# Nanobody variants against bacterial ribosomal protein uL18

The target was the bacterial large ribosomal subunit protein uL18.

Target sequence: MGQNDKAARRQKIKLRSKTRGQGTAASPRLCVFRSVSQIYAQLVDDVNGATLLAVSSMAKENKELKGTKTEVSHTIGKQIGEKALAQGITKVIFDRNGFRYHGRVKALAEGAREAGLVF

Starting nanobody sequence: EVKLVESGGGLVQPGGSLRLSCAASGFTGSFLSMGWYRQTPGKQRDLVADIDSKGLLDYGDSVKGRFTISRDNTKNTVYLQMNSLKPEDTAVYYCARLNLLGVIVTKYWGQGTQVTVSS

Here is the predicted structure of the unmutated complex.
């Protein structure tokens, strides 16, 4: 019965983080977050409570990215998509985390799709 | 236990002012941004104001020039000064925090505080 206890605890965590689809290791949740100056993308396995991949405009390898915030967001989307495919992940559940599907969030999603993610 | 505690909501006449506070407690890691969103029934949450870890500010178009966000770094508290309030500012106002722990980004929401602007 330990599996039911673990599932119940993870369900509570998910409900506190707002309604969203449930990511798994095989089909993780692609989470997008933004601040004034930065954008972040993560692939999350909600079943195990683990982040499988993370890419951000704040990372050192991305400090020299050029372009508008929207163009940078598209590049970040391509990066997480390429890394996901390299690990055998093709299908994801997109989660905009309360941000409108517009501007930088939309651009990130388009970049991830161009890299080959399906969602 | 992480918490975001909003205070300062209430009923005010058009042209009036309110000051919202949001105190963050129990967080480990670092904040990436904190700010305010608002929601009317049947609509999505809209950005009101946000301040990131570098002190950069973002405002929704309809509140620019009337609302001011500020932060007290020593108390993990953000404030929203709302001046020249209009009936269309009536909404539930939610504090939000974007938190970084390791490489994991998580968005947390407060319970919301009602602001009502009416004669």
């Amino acid at each position: 019965m330990g599996q039911n206890d673990k599932a119940a605890r993870r369900q509570k965590i998910k409900l506190r983080s707002k309604t969203r689809g449930q990511g798994t290791a095989a089909s993780p949740r692609l989470c997008v977050f933004r601040s004034v100056s930065q954008i972040y993308a993560q692939l999350v396995d909600d079943v195990n409570g683990a982040t499988l991949l993370a890419v951000s405009s704040m990372a050192k390898e991305n400090k020299e990215l050029k372009g508008t915030k929207t163009e940078v967001s598209h590049t970040i989307g391509k990066q997480i998509g390429e890394k996901a495919l390299a690990q055998g992940i093709t299908k994801v559940i997109f989660d905009r985390n309360g941000f409108r599907y517009h501007g930088r969030v939309k651009a990130l999603a388009e970049g991830a799709r161009e890299a080959g993610l399906v969602f | 236990e992480v918490k975001l505690v909003e205070s300062g909501g209430g009923l005010v006449q058009p042209g009036g002012s309110l000051r919202l506070s949001c105190a963050a407690s129990g967080f480990t890691g670092s904040f990436l941004s904190m700010g305010w969103y608002r929601q009317t029934p049947g609509k999505q949450r809209d950005l009101v104001a946000d301040i990131d870890s570098k002190g950069l500010l973002d405002y929704g178009d309809s509140v620019k020039g009337r609302f001011t966000i500020s932060r007290d770094n020593t108390k993990n508290t953000v404030y929203l000064q709302m001046n020249s309030l209009k009936p269309e500012d009536t909404a539930v106002y939610y504090c939000a925090r974007l938190n970084l722990l390791g490489v994991i980004v998580t968005k947390y929401w407060g319970q919301g505080t009602q602001v009502t602007v009416s004669s």

All structures and binding outcomes described here were computed with a model, and none was measured.

## The CDR loops and the target's strands

Trial 1 made the edit V105H in CDR3, which was predicted to impair binding severely. In the starting design, V105 packed against target F33 and Y40, and its backbone formed a hydrogen bond with target Q42. The histidine variant could not be placed reliably on the target. A larger, polar ring probably fitted poorly where a compact hydrophobic side chain had met the aromatic pair. The starting sequence remained the working design.

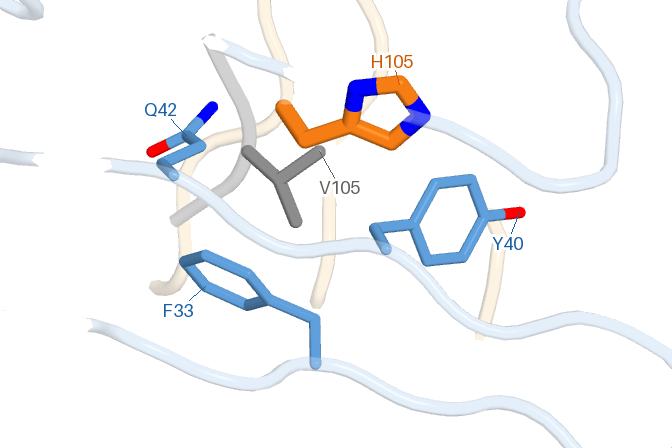
V105H is shown with target F33, Y40 and Q42, with the old side chain gray, the new one orange and the target's residues blue. Only one of the repeated predictions is pictured each time, with dashes for its possible hydrogen bonds; the text goes by what most predictions agree on, which may be fewer bonds.

Trial 2 combined S33N in CDR1 with L56M in CDR2 and came out far behind in the prediction. Binder S33 had only grazed target S35, while L56 had rested against target V36 in the same loop. The variant had no dependable pose. Either larger side chain might have crowded this loop, but their effects could not be separated, and neither was kept.

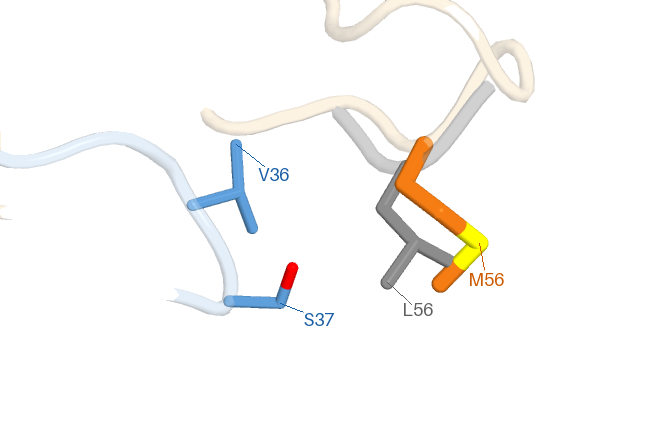
L56M is shown near target V36 and S37, with the variant laid onto the earlier design's pose.

In trial 3, the CDR3 edit L98I was disfavored by the calculation. The leucine had lain against target F33 and Y40, whereas the isoleucine variant's placement was uncertain. These side chains have the same size and similar hydrophobicity, so the loss suggested a requirement for shape: isoleucine branches closer to the backbone. L98 was retained.

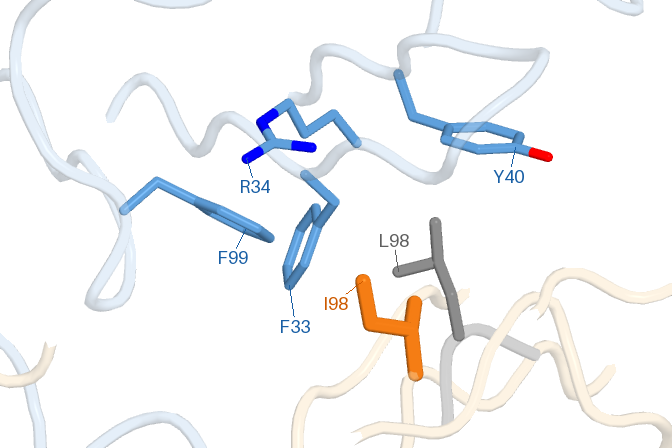
L98I is shown with target F33, R34, Y40 and F99.

Trial 4 paired L32I in CDR1 with V103T in CDR3, and the modelled interface improved. Binder L32 had contacted target Y40 and M58, and I32 kept only Y40. Binder T103, like the valine, made glancing contact with target Q42 and A54. Elsewhere, binder L98 lost its packing against target Y40. These contacts did not explain the gain, and neither edit could be credited alone. Both entered the working design.

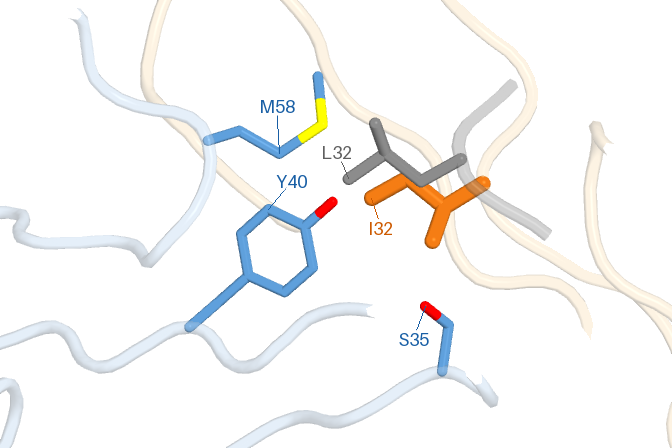
L32I is shown with target S35, Y40 and M58.

## CDR2 and the target loop around S37

Trial 5 introduced D52S in CDR2 together with L98I, a pair strongly disfavored by the calculation. Binder D52 had formed a hydrogen bond with target S37, and L98 had packed against target F33. No reliable pose emerged. The shorter serine may have been unable to replace the aspartate, although L98I had already been unfavorable alone. Both edits were dropped.

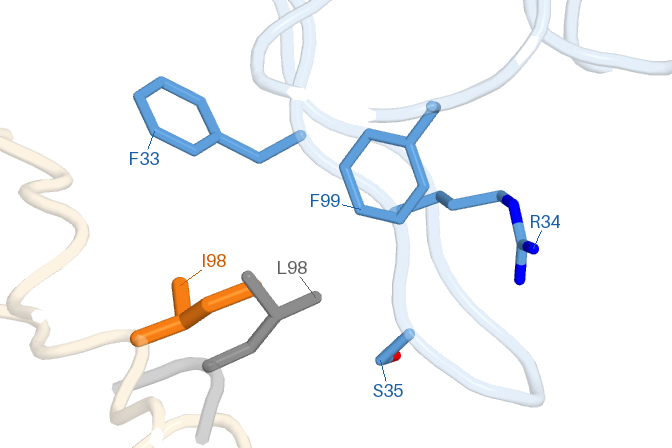
L98I is shown with target F33, R34, S35 and F99.

Trial 6 tested D52N alone, and the modelled interface deteriorated sharply. The hydrogen bond to target S37 could no longer be assessed, because the variant's position was uncertain. Asparagine nearly matches aspartate in size but replaces a charged carboxylate with a neutral amide. The carboxylate, a stronger acceptor for a serine hydroxyl, therefore seemed important, and D52 stayed.

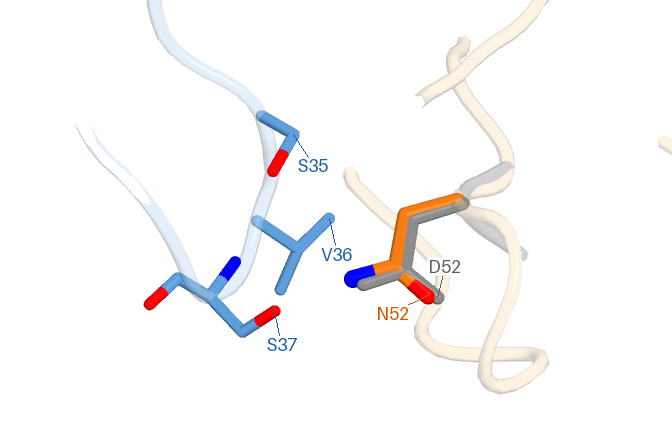
D52N is shown near target S35, V36 and S37, with the variant laid onto the earlier design's pose.

With I32P and D52S, trial 7 fell far behind the working design in the prediction. The edits replaced the binder side chains that met target Y40 and S37, respectively, and left no trustworthy pose. Proline restricts the backbone and could have distorted CDR1, but losing the aspartate might have been enough. Neither edit was carried forward.

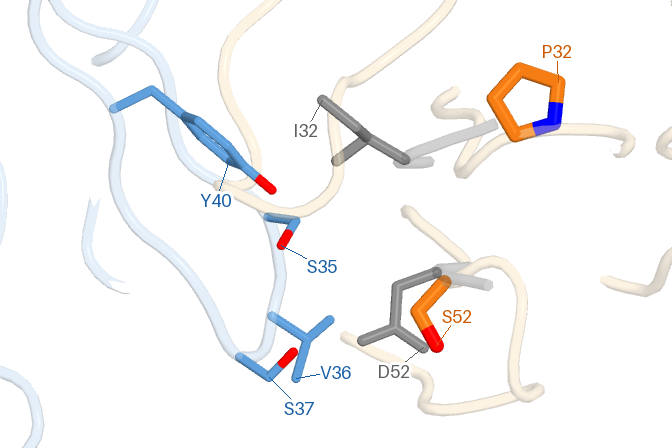
D52S and I32P are shown near target S35, V36, S37 and Y40, with the variant laid onto the earlier design's pose.

## CDR3 and the surface around target F33 and T51

Trial 8 combined L57V in CDR2 with L98V in CDR3 and was predicted to impair binding. Binder position 57 still brushed target V36, and V98 still packed against target F33. Although the partners were unchanged, the shorter valine may have covered the aromatic ring less well. It also branches near the backbone, as the isoleucine in trial 3 did. A cost from L57V could not be excluded, and both leucines stayed.

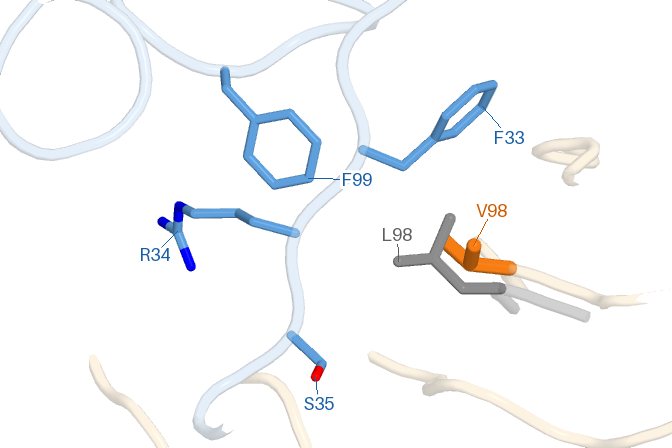
L98V is shown with target F33, R34, S35 and F99.

Trial 9, comprising L57I and I104L, left predicted binding about the same. Binder I57 kept the marginal contact with target V36. In CDR3, I104 had packed against target T51, whereas L104 only skimmed target Q42 and T51. These positions appeared to tolerate an exchange of isomers, unless opposing effects cancelled. The working design was unchanged.

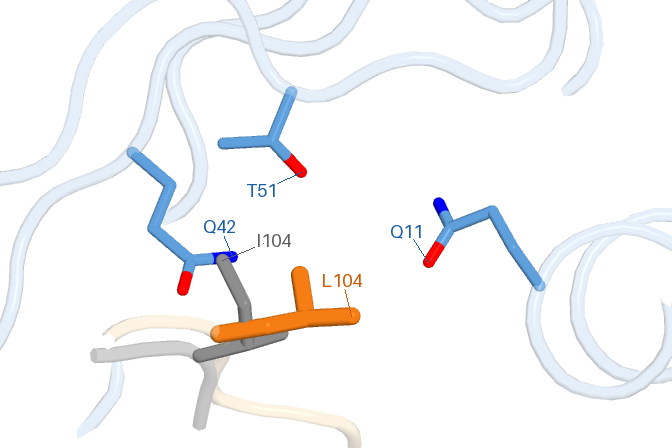
I104L is shown with target Q11, Q42 and T51.

## The end of CDR3 and the target loop around N97

In trial 10, I104S and K107W caused the modelled interface to deteriorate greatly. Binder I104 had rested on target T51, while K107 had lain against target F33 and F99 and donated a hydrogen bond to the backbone of target N97. The variant could not be positioned with confidence. Serine may have removed useful nonpolar surface, or the rigid tryptophan may have failed to fit where a flexible lysine had. Both edits were discarded.

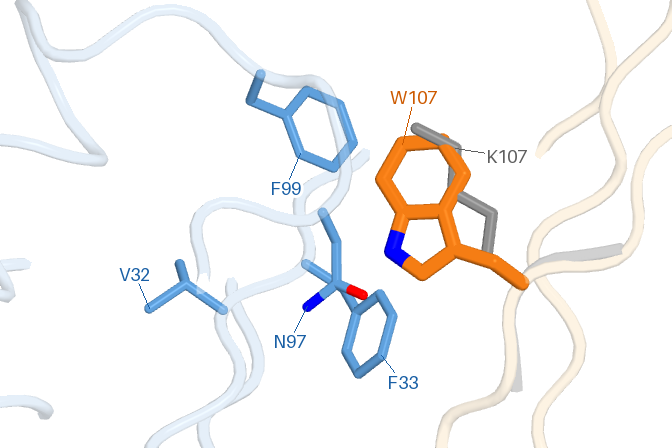
K107W is shown near target V32, F33, N97 and F99, with the variant laid onto the earlier design's pose.

Trial 11 made the CDR3 edits N99T and K107M and came out ahead in the prediction. Binder position 99 had no persistent target contact with either side chain. M107 stayed against target F33 but lacked the lysine's contact with target F99 and its hydrogen bond to target N97. An uncharged chain may have suited the aromatic surface, or T99 may have influenced the shape of CDR3. Both edits joined the working design.

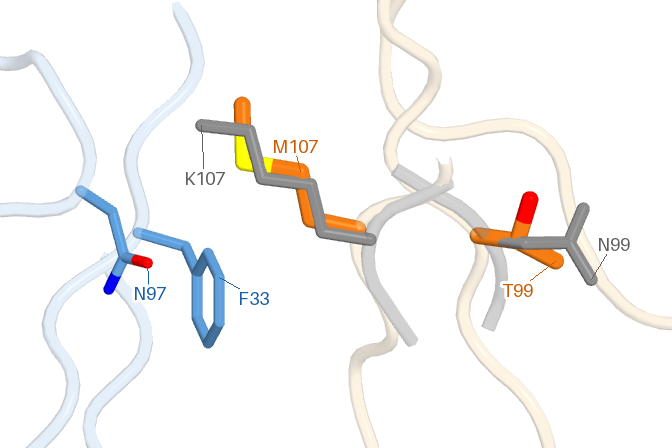
K107M and N99T are shown with target F33 and N97, with the old binder laid onto the new pose.

M107V, in trial 12, came out roughly level in the calculation. The valine kept contact with target F33 and also packed against target N97. The pose shifted, giving binder Q44 a hydrogen bond to the backbone of target Y101, and bringing binder D52 against target V36 and binder W109 against target G98. These added contacts brought no net predicted benefit, so M107 remained.

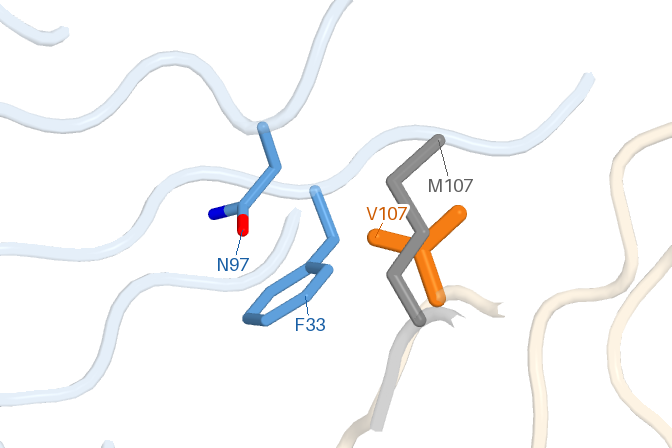
M107V is shown with target F33 and N97.

Trial 13 introduced L98Y and Y108W in CDR3, which together were predicted to impair binding. Binder Y98 reached target F99 as well as F33, while position 108 had no stable target contact before or after. The pose shifted, possibly to accommodate the larger ring at position 98, although W108 could also have contributed. Neither edit was kept.

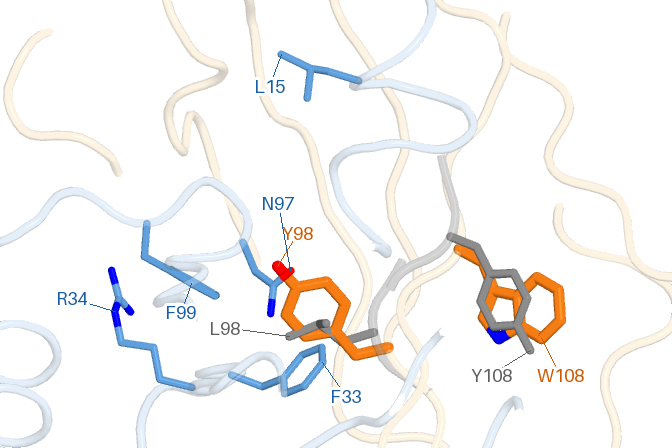
L98Y and Y108W are shown with target L15, F33, R34, N97 and F99.

Trial 14 paired S30K in CDR1 with the reversion M107K, and predicted binding was essentially unchanged. Binder K30 lightly touched target M58, where the serine had made no lasting contact. K107 packed against target F33 and regained its hydrogen bond to the backbone of target N97. Unless K30 offset a loss, methionine seemed to hold little advantage over lysine here. The working design kept S30 and M107.

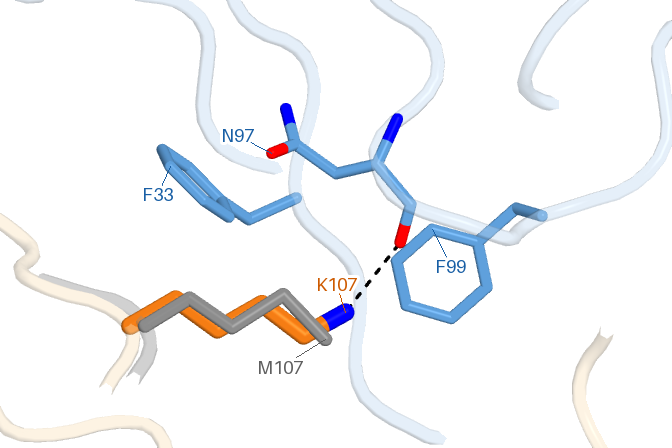
M107K is shown with target F33, N97 and F99.

Trial 15 tested Y108Q alone, and the edit was predicted to improve binding greatly. Neither side chain at this CDR3 position made steady contact with the target, so direct contacts did not explain the result. Elsewhere, binder framework residue R45 gained a backbone hydrogen bond with target R96. Replacing the aromatic ring with a flexible polar chain may have let the framework settle against that target loop. Q108 was carried forward.

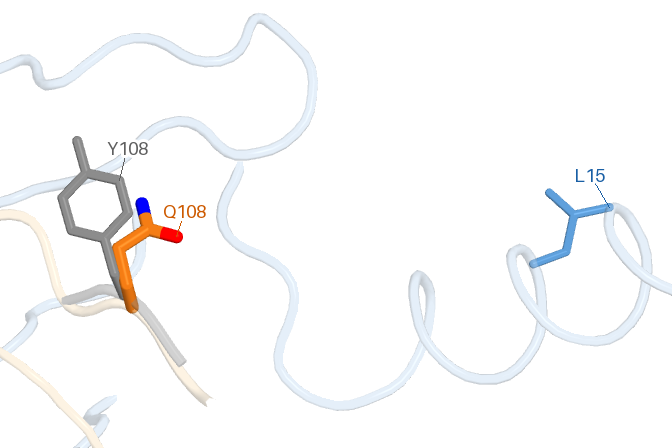
Y108Q is shown with target L15.

The reversions T99N and M107K in trial 16 were disfavored by the calculation. In the working design, M107 now packed against target F33, N97 and F99. Lysine kept the F33 contact and formed a hydrogen bond to the N97 backbone, but lost F99. Binder Y37 also lost its packing against target F99, and binder R45 its bond to target R96. Binder position 99 still had no steady contact. The result supported keeping T99 and M107 as a pair, without showing which mattered more.

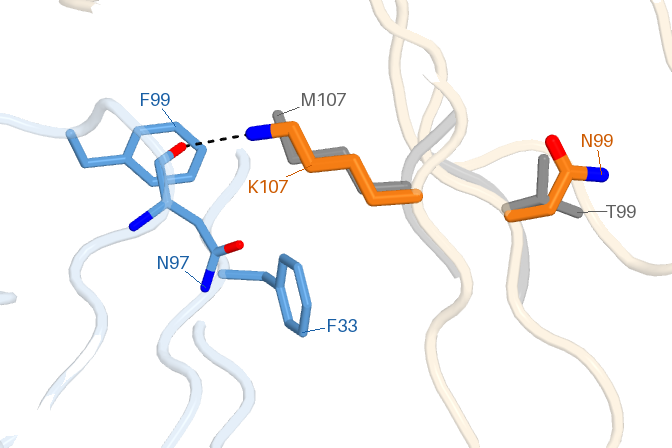
M107K and T99N are shown with target F33, N97 and F99.

## The leucines facing target F33 and V36

Trial 17 combined L57T with L98W, and the modelled interface deteriorated markedly. Binder T57 grazed target V36 as the leucine had. W98 packed against target F33 and N97, but binder M107 lost target F33 and F99, and the bond from binder R45 to target R96 disappeared. The bulky indole plausibly displaced M107 from their shared surface, although its effect was not isolated. Both edits were rejected.

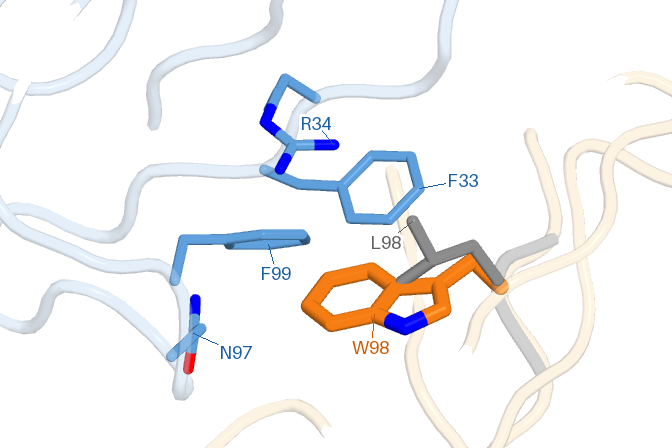
L98W is shown with target F33, R34, N97 and F99.

Trial 18 made the adjacent CDR2 edits L56N and L57I and came out behind in the prediction. Binder N56 still lay against target V36, and I57 still touched it only lightly. Since L57I had been part of a neutral pair in trial 9, the likelier cause was the polar amide facing a hydrophobic valine. The working design kept both leucines.

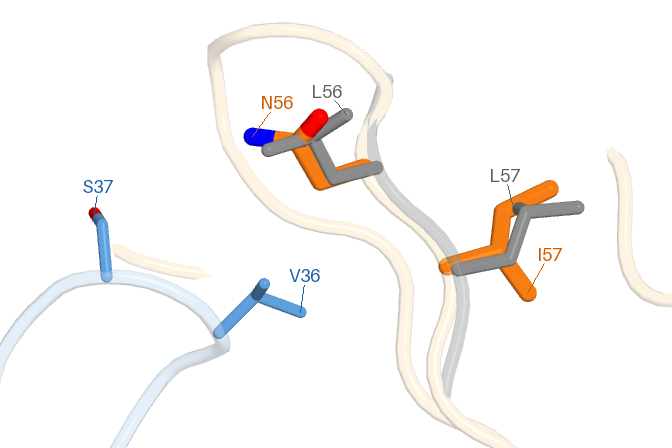
L56N and L57I are shown with target V36 and S37.

## The interface as a whole

The best design of the series was that of trial 15, which carried L32I, N99T, V103T, K107M and Y108Q. It came out far ahead of the start in the prediction, and its interface was modelled with confidence.

Final sequence: EVKLVESGGGLVQPGGSLRLSCAASGFTGSFISMGWYRQTPGKQRDLVADIDSKGLLDYGDSVKGRFTISRDNTKNTVYLQMNSLKPEDTAVYYCARLTLLGTIVTMQWGQGTQVTVSS

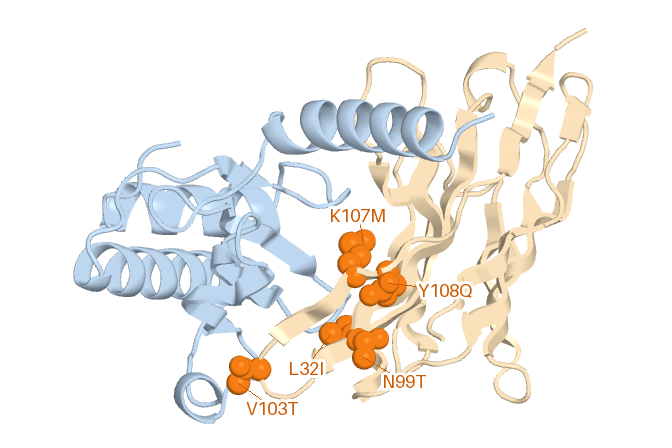
The whole final complex is shown with the target pale blue, the binder pale orange and the side chains that differ from the start as orange spheres.

The predictions favored a binder that covered target F33 and Y40 with aliphatic side chains of moderate size. Binder L98, V105 and M107 shared F33, while I32 and V105 met Y40, and the V105 backbone bonded to target Q42. Leucine was preferred at position 98, whereas position 107 accepted valine about as well as methionine. Nearby, binder L56 and I104 supplied nonpolar packing against target V36 and T51, respectively.

Around this core, the calculation favored aspartate at binder position 52, which had bonded to target S37 in earlier poses, and glutamine over tyrosine at position 108. In the final model, binder D58 formed a salt bridge with target R34. The framework engaged target R96 through hydrogen bonds from Q44 and R45 and a salt bridge from D46. Binder Y37 packed against target G98 and F99, and the binder L47 backbone bonded to that of target G98. No edit tested D58 or these framework residues directly.

The predictions argued against histidine at binder position 105, isoleucine at 98 and loss of the carboxylate at 52. On the less certain evidence of paired edits, they also disfavored valine or aromatic rings at 98, tryptophan at 107, proline at 32, methionine at 56, and small polar residues at 56 or 104.